An arginine, long and positively charged, stands among the oily side chains of a helix in our target, the 23S rRNA methyltransferase RlmH from a Candidatus Woesearchaeota archaeon.

Target sequence: MIRIITIGKVKEPYLKKGIEDFLTRLKPLHKVEILELKDKKTIELEGKDIIKRIKDDFVVVMDEFGQECRSRVLAEFIKKKCLEESGKIAFIIGSADGLSEDVKKRADLTIALSQMTFTHEMAQLFLLEQVYRGFSIIKGKKYHR

The binder is a 63-residue minibinder with two helices.

Starting sequence: DSEDDEDDEADEPTRASDKIMEKVLKKMLKKAKSGKSKKKVKKMLKMWRKQQKEFEELLKESN

Structure prediction before any mutation:
């Protein structure tokens, strides 16, 4: 199971549509859900809400200053954690103000999908794209060696 | 509710991802209000196309 925990809602209709399209295509491949948490006055308050939703998940924080993660590495990571170990992954995307120290300390891994700065709404879309590509390789009907 | 939108001959991750991303990026480009916003979206498109090429190479090499 993969959980994507975000602060705030995706407001742009075309981004919502893209995210829904990826979620629909992911349904036959793996269980993926999005948890949209409320933005609050401080990132510390938001961080407490995030931590309450994380139990025994492997926690991946998305941060533009994190270690750059190529598609190959992400796909192999997802295969290992979700399929081979039958574990749970929680991907955390903070607001424009960032993430609290409590969330960063809880993180098992901190990665960047790209060297470009994305809005957090776009980061969600690109993460779903990368997750979809990863599972499609692992479970694709025409996967080849 | 049908998952049969995918072709029998090609269930390629890049093709499905391309359709979704192209729709979104085209919309973003149309809704960009300024030249700076348009340049930003075009850079995203170029970066995304680079990632597609890397992904296709991954498909060939990870076997």
């Amino acid at each position: 199971m993969i959980r994507i925990i975000t602060i705030g809602k995706v407001k742009e209709p075309y981004l919502k549509k893209g995210i829904e399209d990826f979620l629909t295509r992911l349904k036959p491949l793996h269980k993926v859900e999005i948890l949209e948490l409320k933005d609050k006055k401080t990132i510390e308050l938001e961080g407490k809400d995030i931590i309450k939703r994380i139990k025994d998940d492997f926690v991946v924080v998305m941060d533009e200053f994190g270690q750059e993660c190529r598609s190959r590495v992400l796909a192999e990571f997802i295969k290992k954690k979700c399929l081979e170990e039958s574990g749970k992954i929680a991907f955390i995307i903070g607001s424009a103000d960032g993430l609290s120290e409590d969330v960063k300390k809880r993180a098992d891994l901190t990665i960047a999908l790209s060297q470009m700065t994305f809005t957090h709404e776009m980061a969600q879309l690109f993460l779903l794209e990368q997750v979809y590509r990863g599972f499609s390789i692992i479970k694709g009907k025409k996967y080849h060696r | 509710d049908s998952e049969d939108d995918e072709d029998d001959e090609a269930d390629e991750p890049t093709r499905a991802s391309d359709k979704i991303m192209e729709k979104v990026l085209k919309k973003m480009l149309k809704k960009a209000k300024s030249g700076k916003s348009k340049k930003k979206v075009k850079k995203m498109l170029k970066m995304w196309r680079k990632q597609q090429k890397e992904f296709e190479e991954l498909l060939k090499e990870s076997n």

That arginine is the target's R133. All structures and binding changes here are computed, with nothing measured at the bench. Each round makes substitutions in the reference, the best binder so far, beginning with a starting design that has no reliably predicted placement on the target.

Q: Would A10->E + W48->E be predicted to mature affinity?

A: Yes, predicted affinity matures, and this becomes the reference. The binder now has a defined position. E48, in its second helix, forms a salt bridge with target R133, despite lying near the like-charged target E129. E10, in the first helix, makes no lasting contact, so the bridge is the likelier cause, though neither substitution is tested alone.

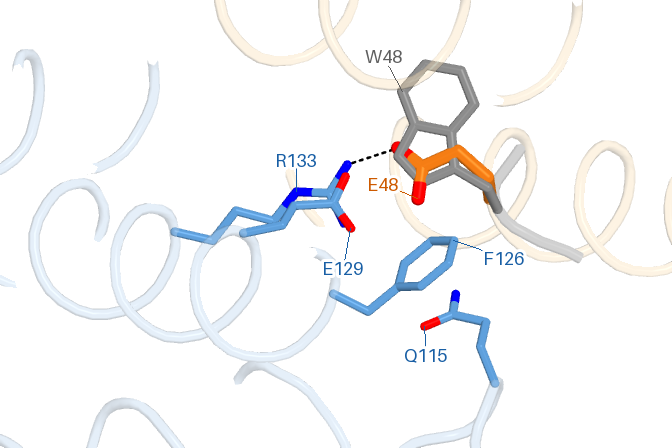
W48->E beside target E129 and R133, with the old side chain gray, the new one orange and target residues blue. Only one of the repeated predictions is pictured each time, with dashes for its possible hydrogen bonds; the description keeps to bonds found in a majority of the models.

Q: Compared with the reference, does E48->Y + L58->I + N63->Q improve predicted binding?

A: No, predicted binding declines, and the reference stays. The binder can no longer be placed with confidence. Before, L58 rested against target R72 and I137, and the terminal N63 grazed target G140. Those substitutions are chemically mild, whereas tyrosine removes the charge that paired with target R133, making it the main suspect.

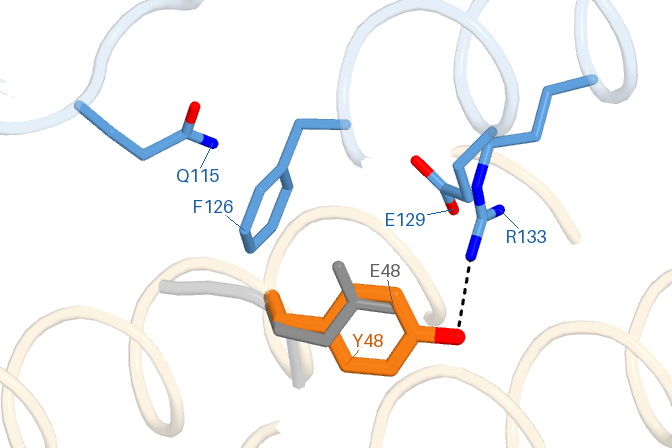
E48->Y with target F126, E129 and R133.

Q: What is the modelled binding consequence of P13->A + E48->Y + L58->I?

A: Reduced binding is predicted, so nothing is kept. The placement again becomes uncertain. P13, in the first helix, had no stable contact to lose. Suspicion falls on the substitutions shared with the previous round, which this one cannot separate.

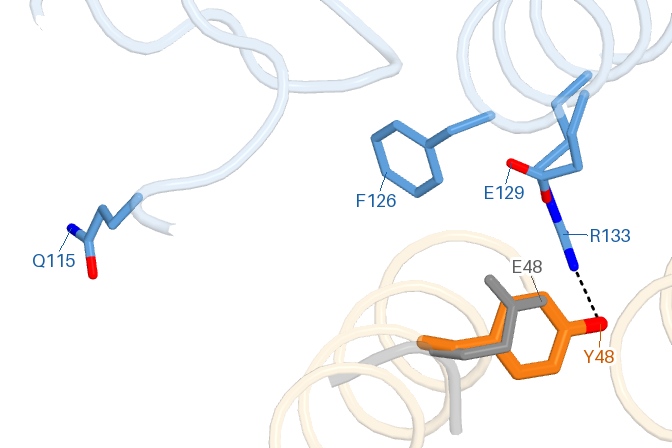
E48->Y near target Q115, E129 and R133.

Q: How does predicted affinity change with A16->L + K40->R + E48->S?

A: Predicted affinity falls, and the reference stands. Binder A16 and K40 only brushed target R25 and T117. Serine at 48 is short and neutral, and once more the binder has no reliable position. Losing the glutamate is the common thread, which suggests its salt bridge anchors this reference.

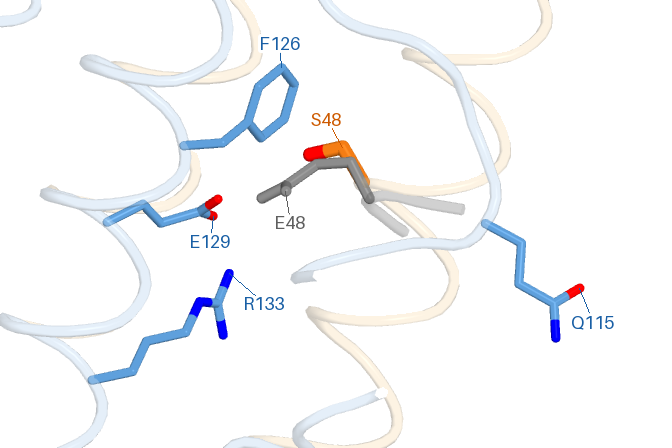
E48->S with target F126, E129 and R133.

Q: Would swapping the reference for L58->Q + L59->P improve our hit, as modelled?

A: No, it is a predicted setback and is dropped. These second-helix leucines lay against target R72, S136 and I137, while their replacements merely skim R72. The binder shifts, and its Q51 loses a hydrogen bond to target R133. Glutamine gives up hydrophobic contact, and proline probably disturbs the helix.

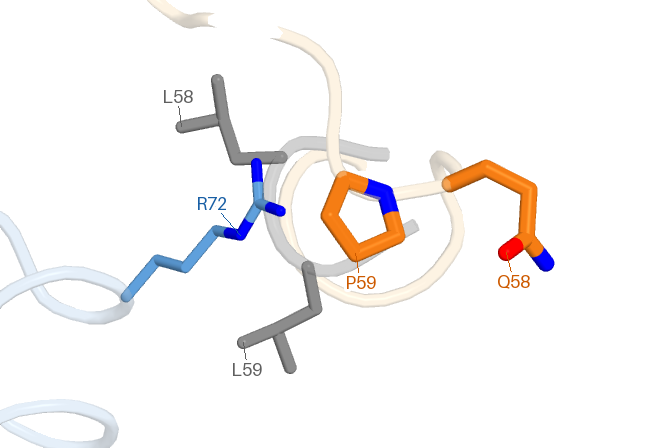
L58->Q + L59->P near target R72, with the old binder laid onto the new pose.

Q: Is M21->Y + M47->Q + E61->L expected to make the binder stickier?

A: No, far less sticky in the prediction, so the reference stays. No dependable placement survives. Binder M21 nestled among target F22, L125, F126 and E129, M47 met target S114 and Q115, and E61 formed a salt bridge with target R72. A rigid ring may crowd the space that flexible M21 filled, but any of the changes could contribute.

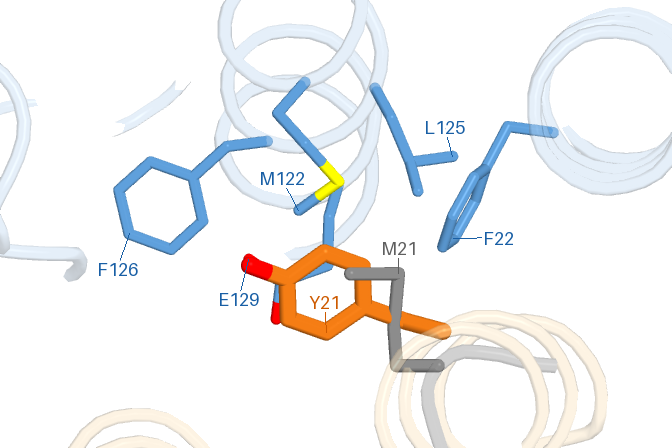
M21->Y among target F22, M122, L125, F126 and E129.

Q: Would D18->E + M44->F + L59->M count as affinity-maturing in the prediction?

A: No, predicted affinity stays about flat, and the reference is unchanged. Binder F44 adds target M116 to its contacts with F118 and M122, and M59 reaches target I137 as well as S136. However, lengthening binder D18 costs its salt bridge with target R133, and Q51 loses its hydrogen bond there. Gains and losses may cancel.

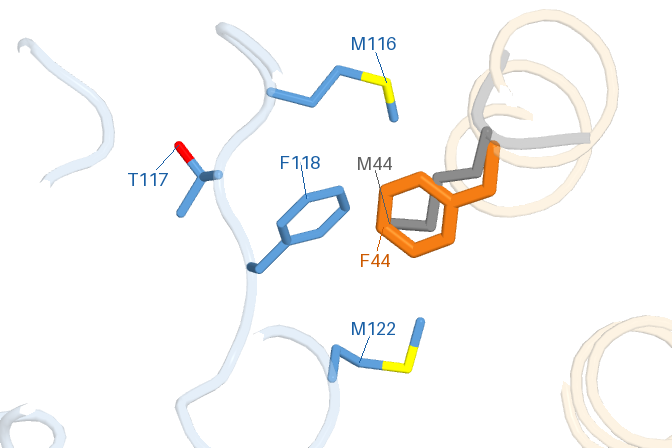
M44->F beside target M116, F118 and M122.

Q: Against the reference, does S17->N + F55->K + N63->R improve modelled binding?

A: No, modelled binding declines, and the variant is set aside. In a shifted pose, first-helix N17 hydrogen-bonds to target R25 and Y132, while R63 finds no steady partner. Binder F55 lay across target R133, S136 and I137, but lysine keeps only I137. Putting a positive charge in place of a ring beside arginine plausibly outweighs the new bonds.

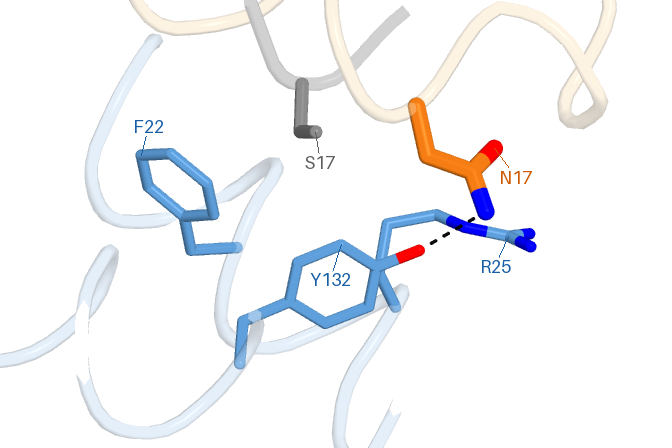
S17->N with target F22, R25 and Y132.

Q: In brief, what does S17->A + Q51->S + S62->L do to computed binding?

A: Computed binding is enhanced, giving a new reference. The binder resettles, with A17 touching target R133 in addition to F22 and Y132. Second-helix S51 hydrogen-bonds to target S71 and Q130, where glutamine bonded to Q130 and R133. L62 trades contact with target G140 and K141 for a light touch on I137 and I138. The smaller residues at 17 and 51 may let the helices sit closer.

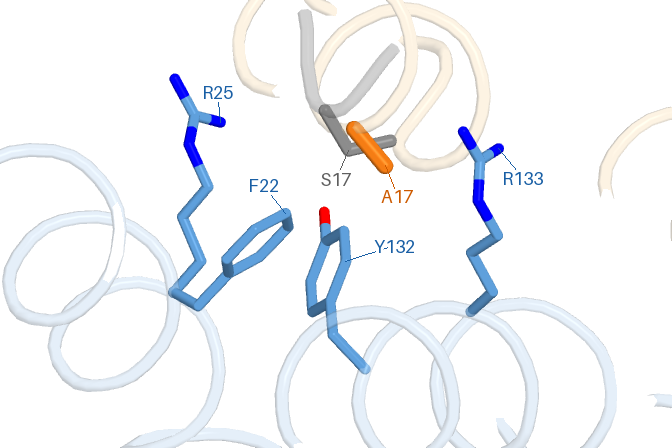
S17->A with target F22, Y132 and R133.

Q: What happens to predicted affinity with E6->Q + P13->A + E48->Y?

A: Predicted affinity falls, so the reference holds. Binder position 6 makes no stable contact either way, and A13 keeps target Y132 but loses S136. This time the binder stays docked, though shifted, with Y48 lying against target E129 and hydrogen-bonding to R133. That neutral bond seems a poor replacement for the salt bridge.

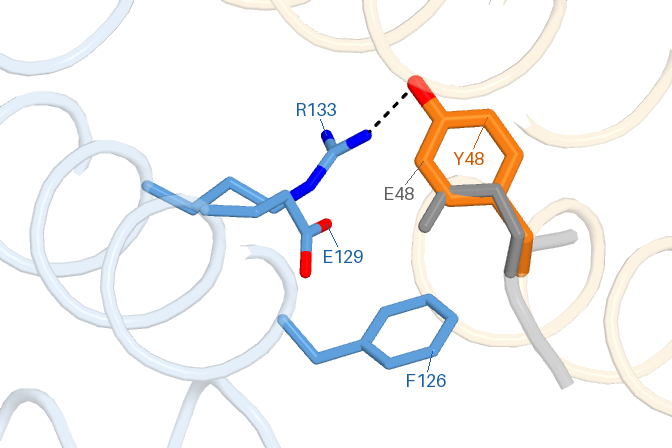
E48->Y beside target F126, E129 and R133.

Q: Would adopting I20->Y + E54->A + L59->Y be a predicted improvement?

A: No, a predicted setback, and it is not adopted. First-helix Y20 gains a hydrogen bond to target D21 but loses contact with F22, while Y59 still meets target I137. Binder E54 formed a salt bridge with target R70 and accepted hydrogen bonds from the backbone of S71 and R72. Alanine can do neither, probably the main cost.

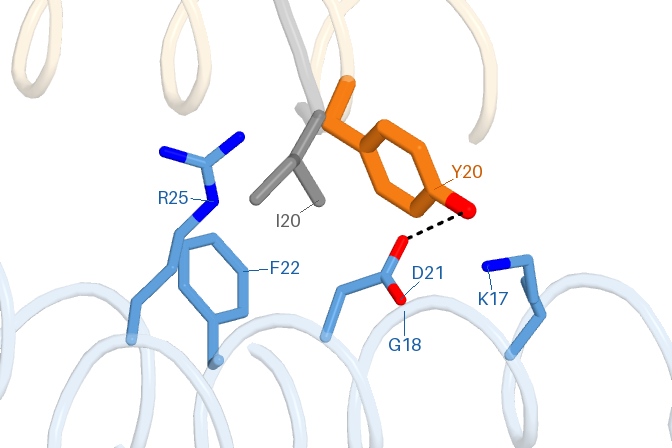
I20->Y near target G18, D21 and F22.

Q: Does E54->Q + F55->L make the modelled binder stickier?

A: No, it is predicted to be less sticky and is discarded. Although similar in shape to glutamate, Q54 holds no steady contact, suggesting that charge matters here. Binder F55 spanned target S71, Q130, R133 and I137, whereas the smaller leucine reaches only I137. Either loss could explain the decline.

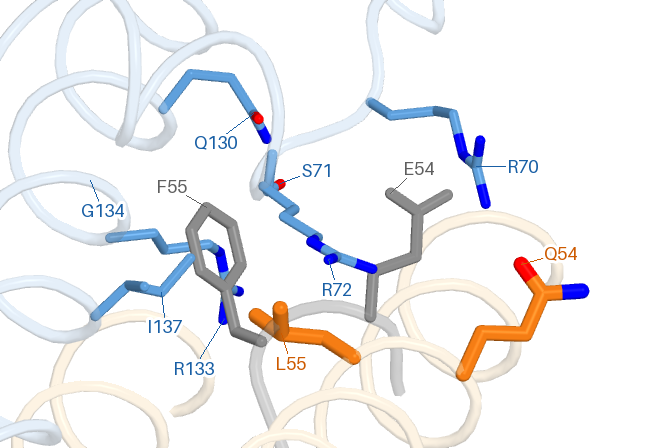
E54->Q + F55->L with target R70, S71, R72, Q130, R133 and I137.

Q: Would A16->T + K27->S be expected to mature affinity?

A: No, predicted affinity erodes, and the reference remains. Both first-helix positions keep their partners, target R25 and Y14 respectively, so their own contacts explain little. The binder shifts, loosening its A17 and the backbone of its T14 from target R133. Threonine and serine favor helices less than the residues they replace, which might contribute.

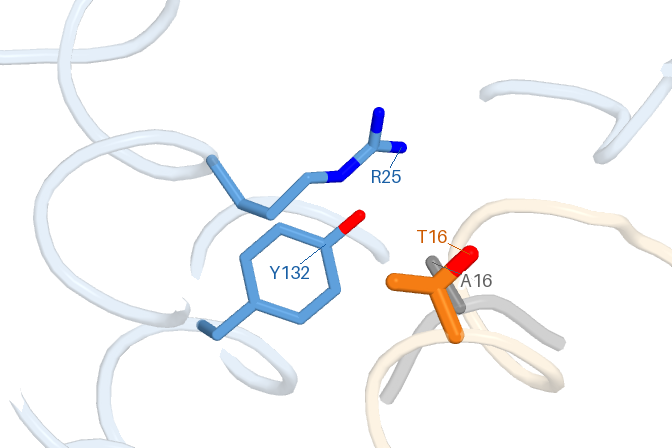
A16->T beside target R25 and Y132.

Q: Relative to the reference, does P13->A + M47->Y improve predicted binding?

A: Yes, predicted binding improves, and both are carried forward. Binder Y47 retains target S114 and F126 and exchanges F118 for L113, so its broad ring may fit this partly hydrophobic patch better. A13 keeps target Y132 but loses S136, and the backbone bond from binder T14 to target R133 disappears. Alanine could still help by steadying the helix.

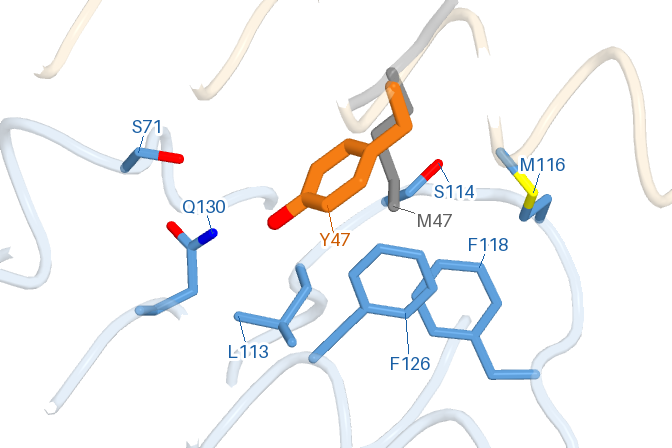
M47->Y among target L113, S114, F118 and F126.

Q: How would you summarise the predicted effect of A17->M + K27->L + K31->Y on binding?

A: Greatly reduced binding is predicted, and the reference stays. Binder L27 and Y31 still touch target Y14, but K31's salt bridge with target E12 is gone. The bulkier M17 trades target R133 for R25, and binder A13 leaves target Y132. Crowding at one end of the first helix and a lost charge pair at the other may compound.

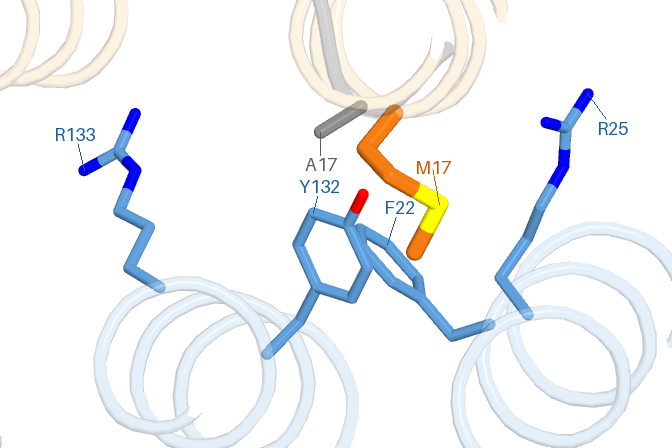
A17->M with target F22, R25, Y132 and R133.

Q: What change in predicted affinity follows Q52->R + L62->I?

A: Predicted affinity holds roughly steady, so the reference is retained. Second-helix Q52 only grazed target R133, and arginine puts a like charge nearby, apparently at little net cost. Binder position 62 moves its contact from target I137 to I138, exchanging one hydrophobic neighbor for another.

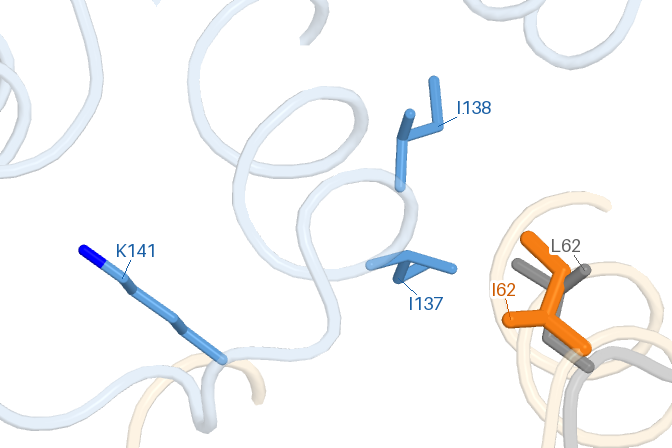
L62->I near target I137, I138 and K141.

Q: Would switching to E10->D + L58->I + N63->Q improve our hit in the prediction?

A: Yes, a predicted improvement, and it becomes the reference. Binder D10 meets target K142, where glutamate had no lasting contact. I58 adds target R72 to I137, and Q63 brushes K142 in place of K141. Binder E3 also gains a salt bridge with target R145, D7 meets target K142, and L62 meets target Y143. The acidic N-terminus seems to suit this basic tail. Since I58 and Q63 are tolerated here, Y48 looks more responsible for their earlier poor showing.

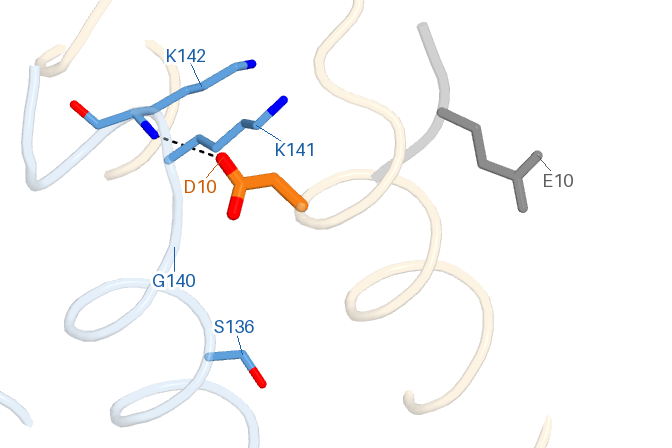
E10->D near target G140, K141 and K142, with the old binder laid onto the new pose.

Q: Is the binder predicted to be stickier with K43->R + Y47->A + F55->Y?

A: No, much less sticky by prediction, so these are dropped. Binder R43 loses target M116, and A47 touches only target Q115, abandoning L113, S114 and F126. Y55 adds hydrogen bonds to target Q130, yet the binder's N-terminal contacts with target K142 and R145 vanish. Removing the ring at 47 is a plausible cause, though it is not isolated.

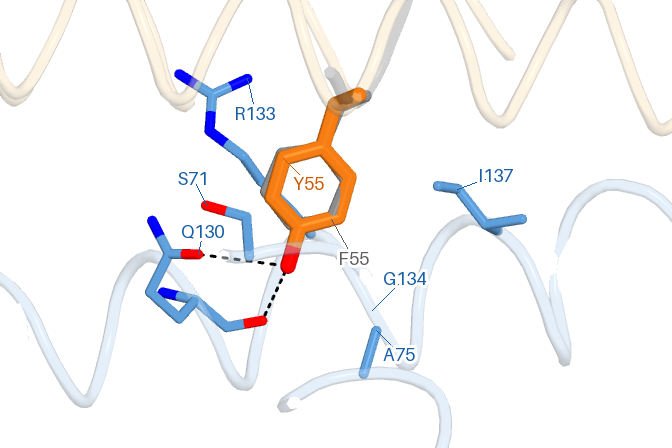
F55->Y with target S71, Q130, R133 and I137.

The best design overall is the reference established by E10->D + L58->I + N63->Q. Its modelled interface is confident, and its predicted binding is far better than the starting design's.

Final sequence: DSEDDEDDEDDEATRAADKIMEKVLKKMLKKAKSGKSKKKVKKMLKYERKSQKEFEEILKELQ

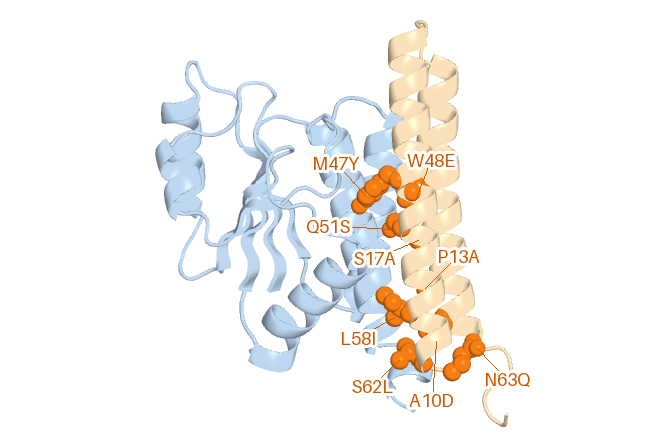
The final complex, with the target pale blue, the binder pale orange and side chains that differ from the start as orange spheres.

What does this target want? The predictions favor acidic side chains facing its basic ones: binder E48 and D18 at target R133, E54 at R70, E61 at R72, and E3 and D7 at R145. Binder K31 supplies the reverse pairing with target E12.

They also favor hydrophobic cover, with binder M21 against target F22, L125 and F126, M44 against F118 and M122, Y47 against L113 and F126, and F55, I58 and L59 around I137. Small residues appear to suit binder positions 17 and 51.

Because the substitutions came in groups, these preferences are inferences. The predictions argue against neutralizing binder E48 or E54, enlarging A17, shrinking Y47, replacing F55 or putting proline in the second helix. Extra hydrogen bonds do not rescue variants that also give up salt bridges or hydrophobic contact.